Mutations in a minibinder against the bacterial ferric uptake regulation protein

The chosen site on the ferric uptake regulation protein mixes tyrosine rings and small nonpolar patches with positively charged side chains. A binder must cover the former without leaving the latter buried and unpaired. No binding measurements enter this account; every structure and outcome is computed.

Target sequence: MCNDDPGEGAVSEPVNIEEVLERFHERLSEEGLKSTRQRDIIVETFFRLNKHISVEELLDAVREKASHIGYATVYRTLKLLVEYSFAHPRQFGDGQTRYDPMAEEDDEHDHLICVTCRRVVEFDDPVVQARIEQIARELGPFELSRRRLELYARCTADPCPYRDAAGG

Starting binder, 65 residues: GPIEAFFDFMLKQVEKFSENGEFNESGFAELYRALAENEEMRKFLENDRYLKMFYEFFEDLEKDR

The predicted pose of the binder on its target:
């Protein structure tokens, strides 16, 4: 069995949490909001974990450092992160919203999300882009400025080949 | 879920205050009134857990000012 070359070019740097906090603080200041220690702890934890995470999972992780932080503070912080484009919400078929940290300003891909195994597949299809732009022109004198396309699907294979990796 | 709906409602009310001017001294009363006047939301104010979450939410807003 050939293994893919594992840690070959793990050249990608870890998320620079200090830089992210500085950018977040700048945005808070522009909106007339103050920085708080509780919020900083939440933001640091969110980016350090760097994975799909729910409000409750983030709260549990945050409480390991600061047990007095409540659900309201974590939820509000995540909503600010989404509003300022530091996080993307994703919804799965289980009714639970999960949030992805956005430390990179890499390109904007469309997403296909499996509601069963929670696998996320990024794609960028020029034919889809062209058709979406055409729809905007057909519906009125509109020029498309941006889009967000998320496809929610389930595996057609039964059992889903990725189910164990997502849910345990 | 219900918790998300509760917080999303409160956040939308706060955005209305921000659009119309700075958050003022009556912000607590205005937010509580908005919850109490909404048919779906007022039931949450009768639940001690949600009432506690409301106070936490407002306290967190106060720290931002």

The binder's helix 1 lies along the target's Y71, A72, Y75 and K79, while its helix 4 meets the target's L33, R39 and R76. Each round mutates the incumbent, the best design so far, and is judged against it. Mutated positions always belong to the binder.

Round 1 changes F to M at position 7, in helix 1, and ranks far better. Methionine covers the target's Y71, A72 and Y75 just as phenylalanine does, and the binder's E56 gains a hydrogen bond to the target's A72 backbone. A flexible chain may let the binder seat more closely than a rigid ring. M7 is carried forward.

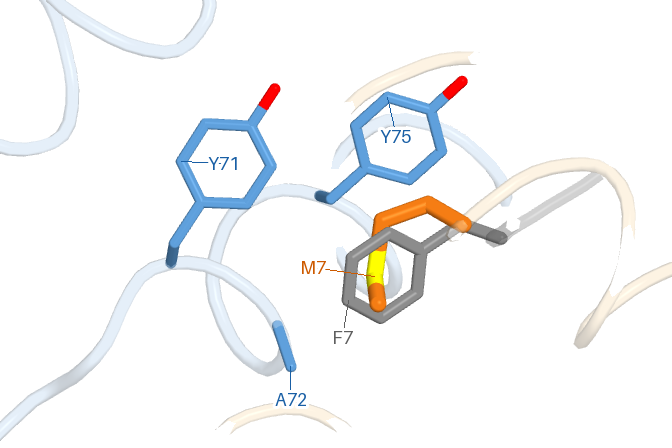
F to M at position 7 beside Y71, A72 and Y75, with the old side chain gray, the new one orange and target residues blue. Dashes in these pictures mark polar contacts in a single prediction; some don't hold up in repeat predictions, and the text doesn't count them.

Round 2, E to D at position 56 in helix 4, ranks far worse. Glutamate rests on the target's G70 and A72, hydrogen bonding to their backbone and to T73. With aspartate, no reliable binding pose emerges. It keeps the charge but is a carbon shorter, so reach probably matters.

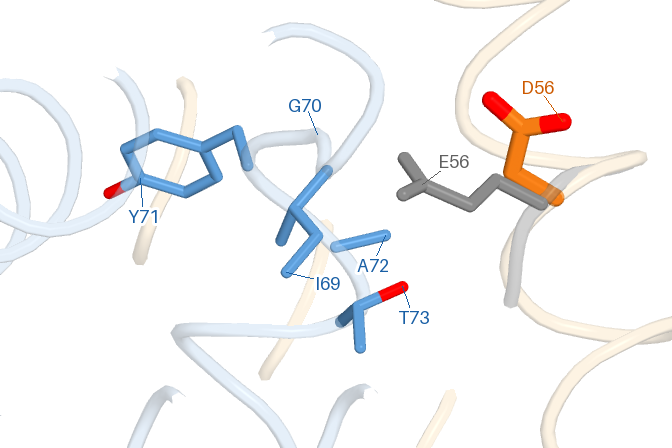
E to D at position 56, overlaid on the earlier pose, beside target residues I69 to T73.

In round 3, E to K at position 56 is predicted to be very harmful, and the binder finds no dependable placement. The glutamate sits at the start of a target helix, where exposed backbone NH groups typically favor a negative hydrogen bond acceptor. Lysine offers a positive donor.

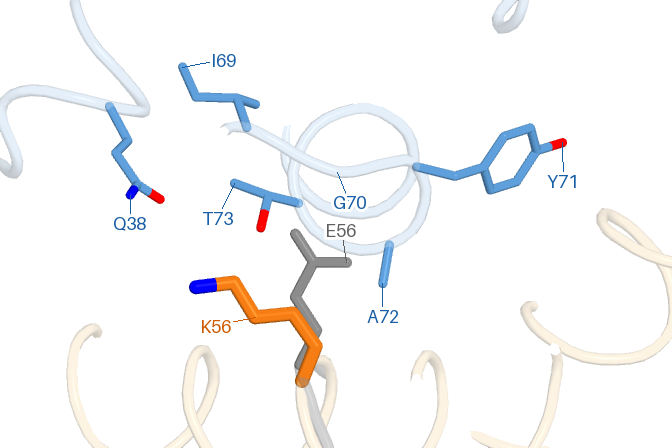
E to K at position 56, overlaid on the earlier pose, near the target's Q38 and I69 to T73.

Round 4 combines L to H at position 11, E to L at position 56 and D to R at position 60, and ranks far worse. The incumbent's L11 lies against the target's Y75 and K79, and its D60 pairs with R76. The variant has no trustworthy pose. Losing the glutamate's hydrogen bonds or facing arginine with arginine could be responsible, but the effects cannot be separated.

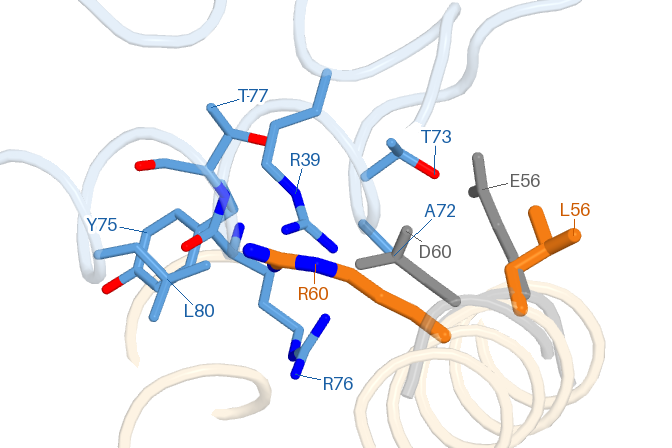
E to L at position 56 and D to R at position 60, overlaid on the earlier pose, near the target's R39, A72, T73 and R76.

E to Q at position 56, in round 5, ranks far worse and leaves the docking uncertain. Glutamine matches glutamate's length but is neutral and trades an acceptor oxygen for a donor group. Length alone appears insufficient.

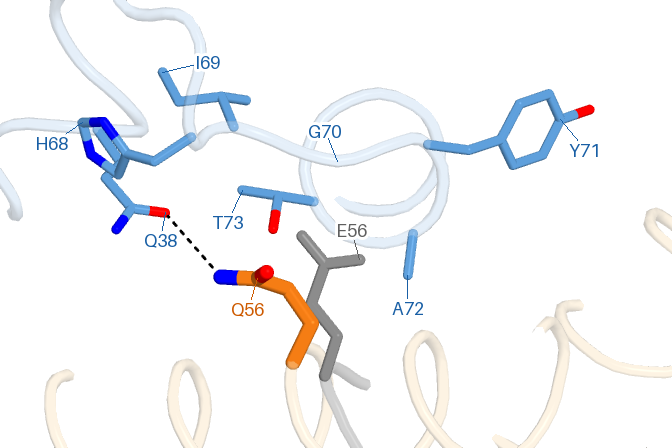
E to Q at position 56 near the target's Q38 and H68 to T73.

Round 6 brings L to W at position 11, L to S at position 61 and D to M at position 64, and the set ranks worse. W11 leaves the target's Y75 and lies on K79 and L80, while S61 replaces nonpolar contact with R76 by a hydrogen bond. M64 spreads across L28, L33, R39 and L80 but gives up aspartate's salt bridges to R39 and R76. The added packing seems not to repay the losses, though no mutation is isolated.

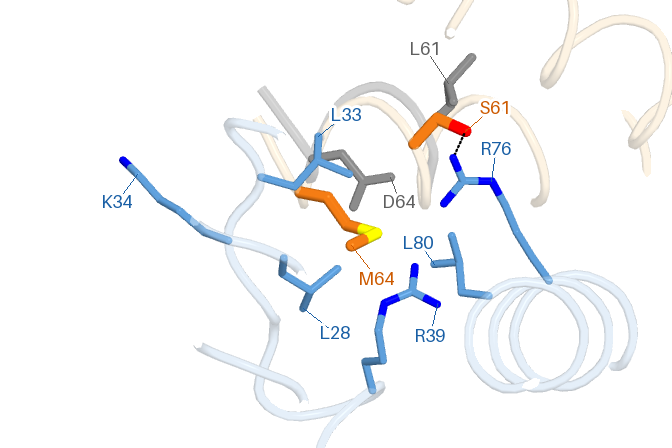
D to M at position 64 and L to S at position 61 among the target's L28, L33, K34, R39, R76 and L80.

For round 7, I to V at position 3 is predicted to be harmless, ranking about level. Both side chains touch the target's Y71, so isoleucine's extra carbon seems dispensable. The incumbent stays.

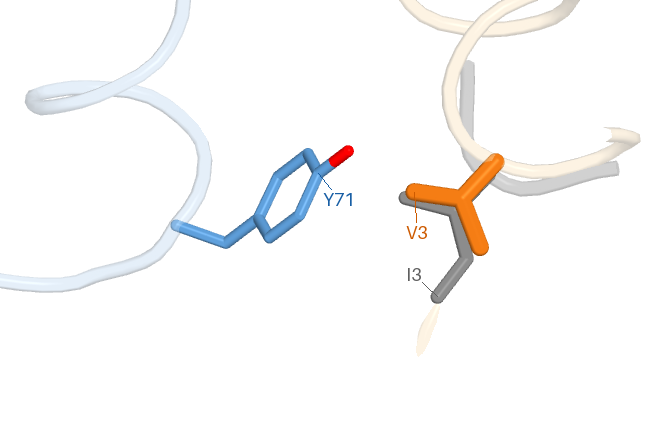
I to V at position 3 beside the target's Y71.

Round 8 changes D to Q at position 8, in helix 1, and ranks far worse. Aspartate hydrogen bonds to the target's Y75 and forms a salt bridge with K79. With the longer, neutral glutamine, no convincing complex is predicted; either charge or fit could be the cause.

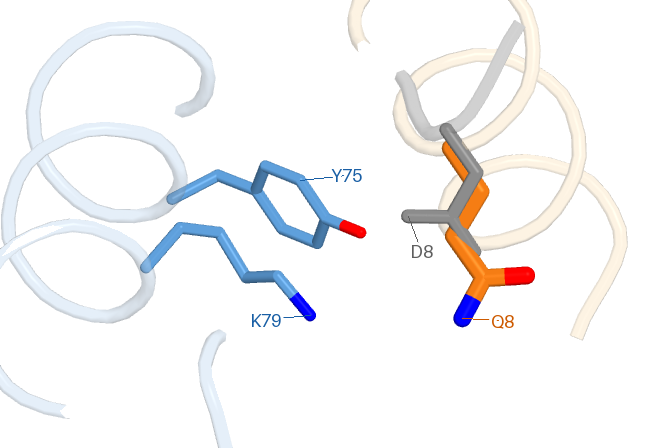
D to Q at position 8 beside the target's Y75 and K79.

L to V at position 61, in round 9, is predicted to be helpful. Valine still lies against the target's R76, and the binder's L11 now reaches that arginine too. A somewhat smaller side chain may let the helices settle around it. V61 joins M7 in the incumbent.

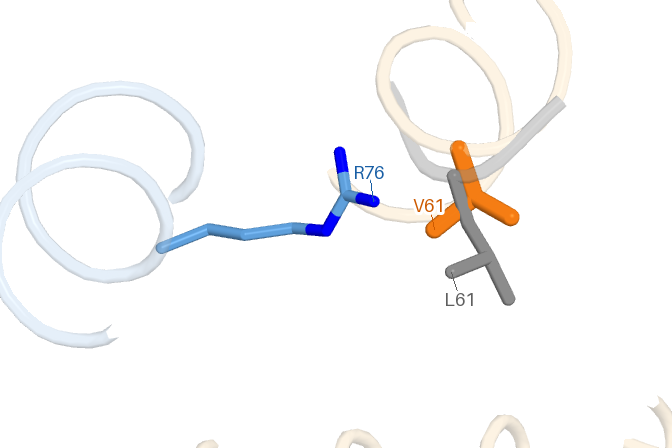
L to V at position 61 beside the target's R76.

Round 10 tries F to Q at position 57, which ranks far worse. The phenylalanine in helix 4 lies against the target's R76, and glutamine yields no credible pose. An aromatic ring suits arginine's flat, charged end and may also brace the binder's core; an amide would do both less well.

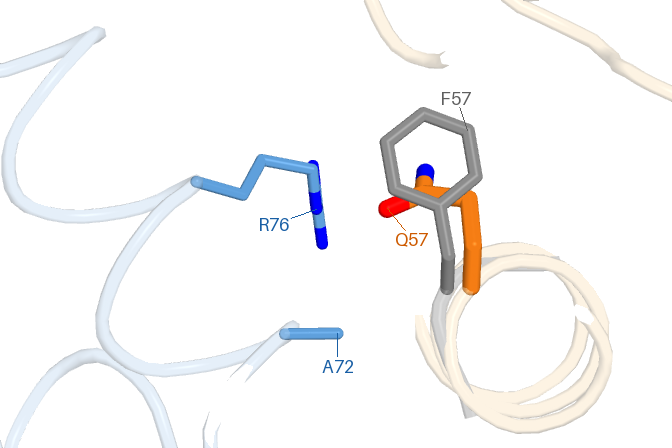
F to Q at position 57 near the target's A72 and R76.

In round 11, E to M at position 56 ranks far worse, with no secure docking. Methionine is long enough to reach the target's G70 and A72, but cannot reproduce glutamate's hydrogen bonds to the backbone there or to T73. Filling the space is apparently not enough.

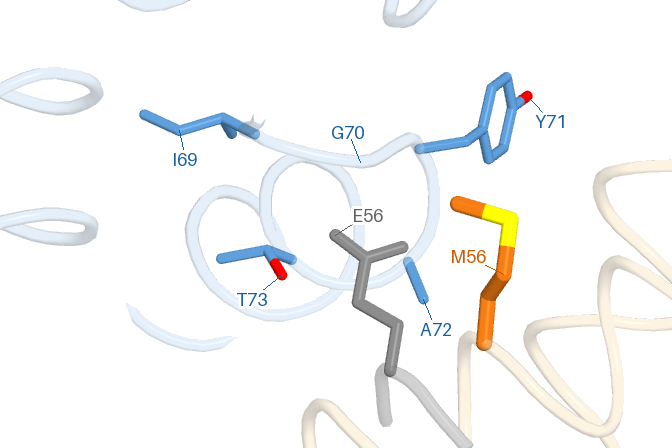
E to M at position 56 beside target residues I69 to T73.

Round 12, D to V at position 64, is predicted to be very harmful. Aspartate pairs with the target's R39 and R76, touches L33 and makes a backbone hydrogen bond with K34. Valine merely rests on R76. The binder shifts and its E56 loses hold of the target's G70, suggesting that these salt bridges help position the whole interface.

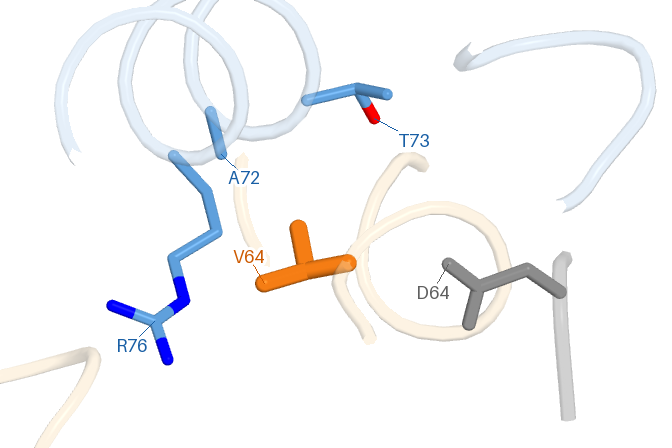
D to V at position 64, with the old binder overlaid on the new pose, near the target's A72, T73 and R76.

Round 13 makes I to P at position 3, L to M at position 11 and M to I at position 53, and ranks better. P3 and I53, in helices 1 and 4, keep their predecessors' contact with the target's Y71. M11 stays on Y75 and K79 but leaves R76, which the binder's M7 now touches. The binder's E56 adds a hydrogen bond to the Y71 backbone, while its D60 loses the salt bridge to R76, V61 draws away from that arginine, and D64 loses its backbone bond to K34. No single mutation can take the credit, and all three are carried forward.

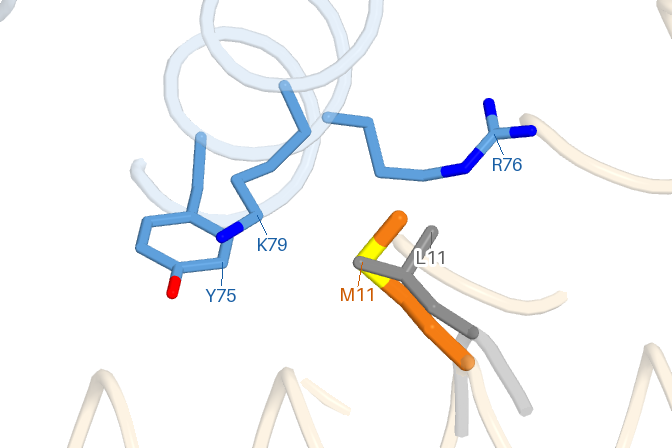
L to M at position 11 beside the target's Y75, R76 and K79.

Round 14 retries E to K at position 56 on this incumbent, and it ranks far worse. Glutamate here bonds to the target's backbone from G70 through A72 and to T73, whereas lysine gives no reliable pose, presumably through the same mismatch of charge.

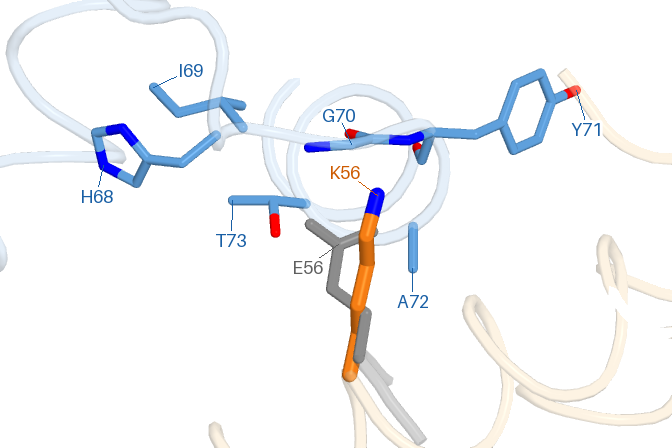
E to K at position 56, overlaid on the earlier pose, beside target residues H68 to T73.

V to A at position 61, in round 15, ranks far worse. Either residue only grazes the target's R76, so direct contact does not explain the drop. Helix 1 rearranges its contacts, with P3 leaving the target's Y71, E4 leaving Y75 and M7 leaving A72. Valine may support the binder's own packing in a way alanine cannot.

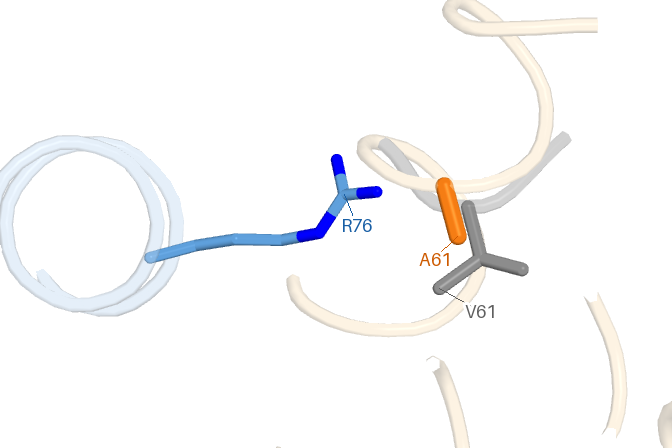
V to A at position 61 near the target's R76.

Round 16 joins R to H at position 49, D to N at position 60 and D to Q at position 64, all in helix 4, and ranks far worse. H49 loses a faint contact with the target's Y71. N60 keeps the hydrogen bond to T73 but no longer lies against T73 and R76. Q64 leaves L33 and replaces the salt bridges to R39 and R76 with a hydrogen bond to R76. Lost negative charge is a plausible cause, though not an isolated one.

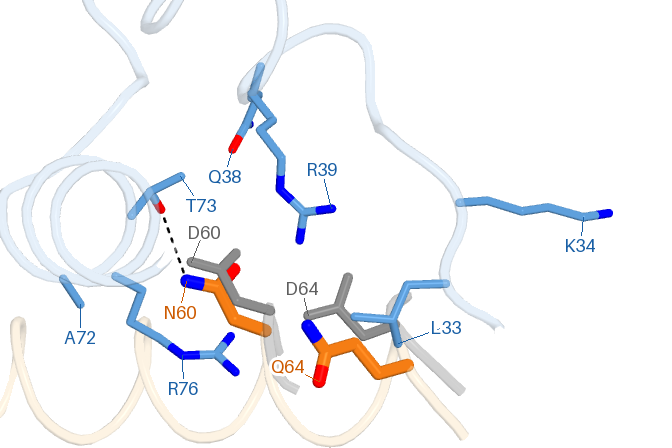
D to Q at position 64 and D to N at position 60 near the target's L33, R39, T73 and R76.

Round 17 returns to E to D at position 56, which ranks worse. This time a pose survives, and the binder's D60 regains its salt bridge to the target's R76. Aspartate touches G70 and A72 and bonds to the A72 backbone, but misses glutamate's bonds to G70, Y71 and T73, again suggesting too short a reach.

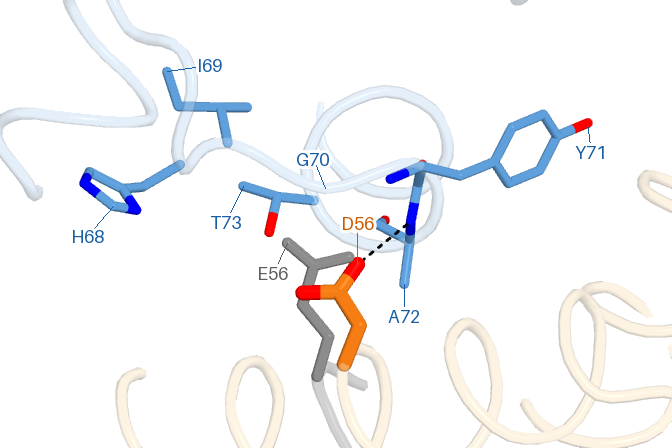
E to D at position 56 beside target residues H68 to T73.

The best design is the incumbent from round 13, carrying P3, M7, M11, I53 and V61. It ranks far better than the start, and its interface is predicted with confidence.

Final sequence: GPPEAFMDFMMKQVEKFSENGEFNESGFAELYRALAENEEMRKFLENDRYLKIFYEFFEDVEKDR

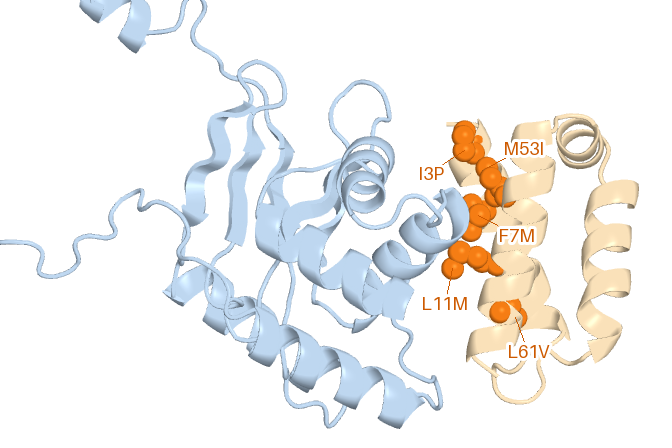
The final complex, with the target pale blue, the binder pale orange and side chains that differ from the start as orange spheres.

The predictions favor a binder with well-placed acids around a nonpolar center. Position 56 wants glutamate, with both the charge and the length to engage the target from G70 to T73; shorter, neutral and positive replacements all rank lower. Aspartate is favored at position 64, facing the target's R39 and R76, and at position 8, beside Y75. Aspartate at position 60, by T73 and R76, is worth keeping, though it is only ever mutated in combination.

Over the target's Y71, A72 and Y75, the models prefer methionine to phenylalanine at position 7. Nonpolar residues at positions 3, 11 and 53 complete the cover of the tyrosines, with some latitude in shape. Near R76, they favor phenylalanine at position 57 and valine over leucine or alanine at position 61. The changes to avoid are neutralizing or reversing the interface acids, making position 57 polar, and shrinking position 61 to alanine merely because it hardly meets the target.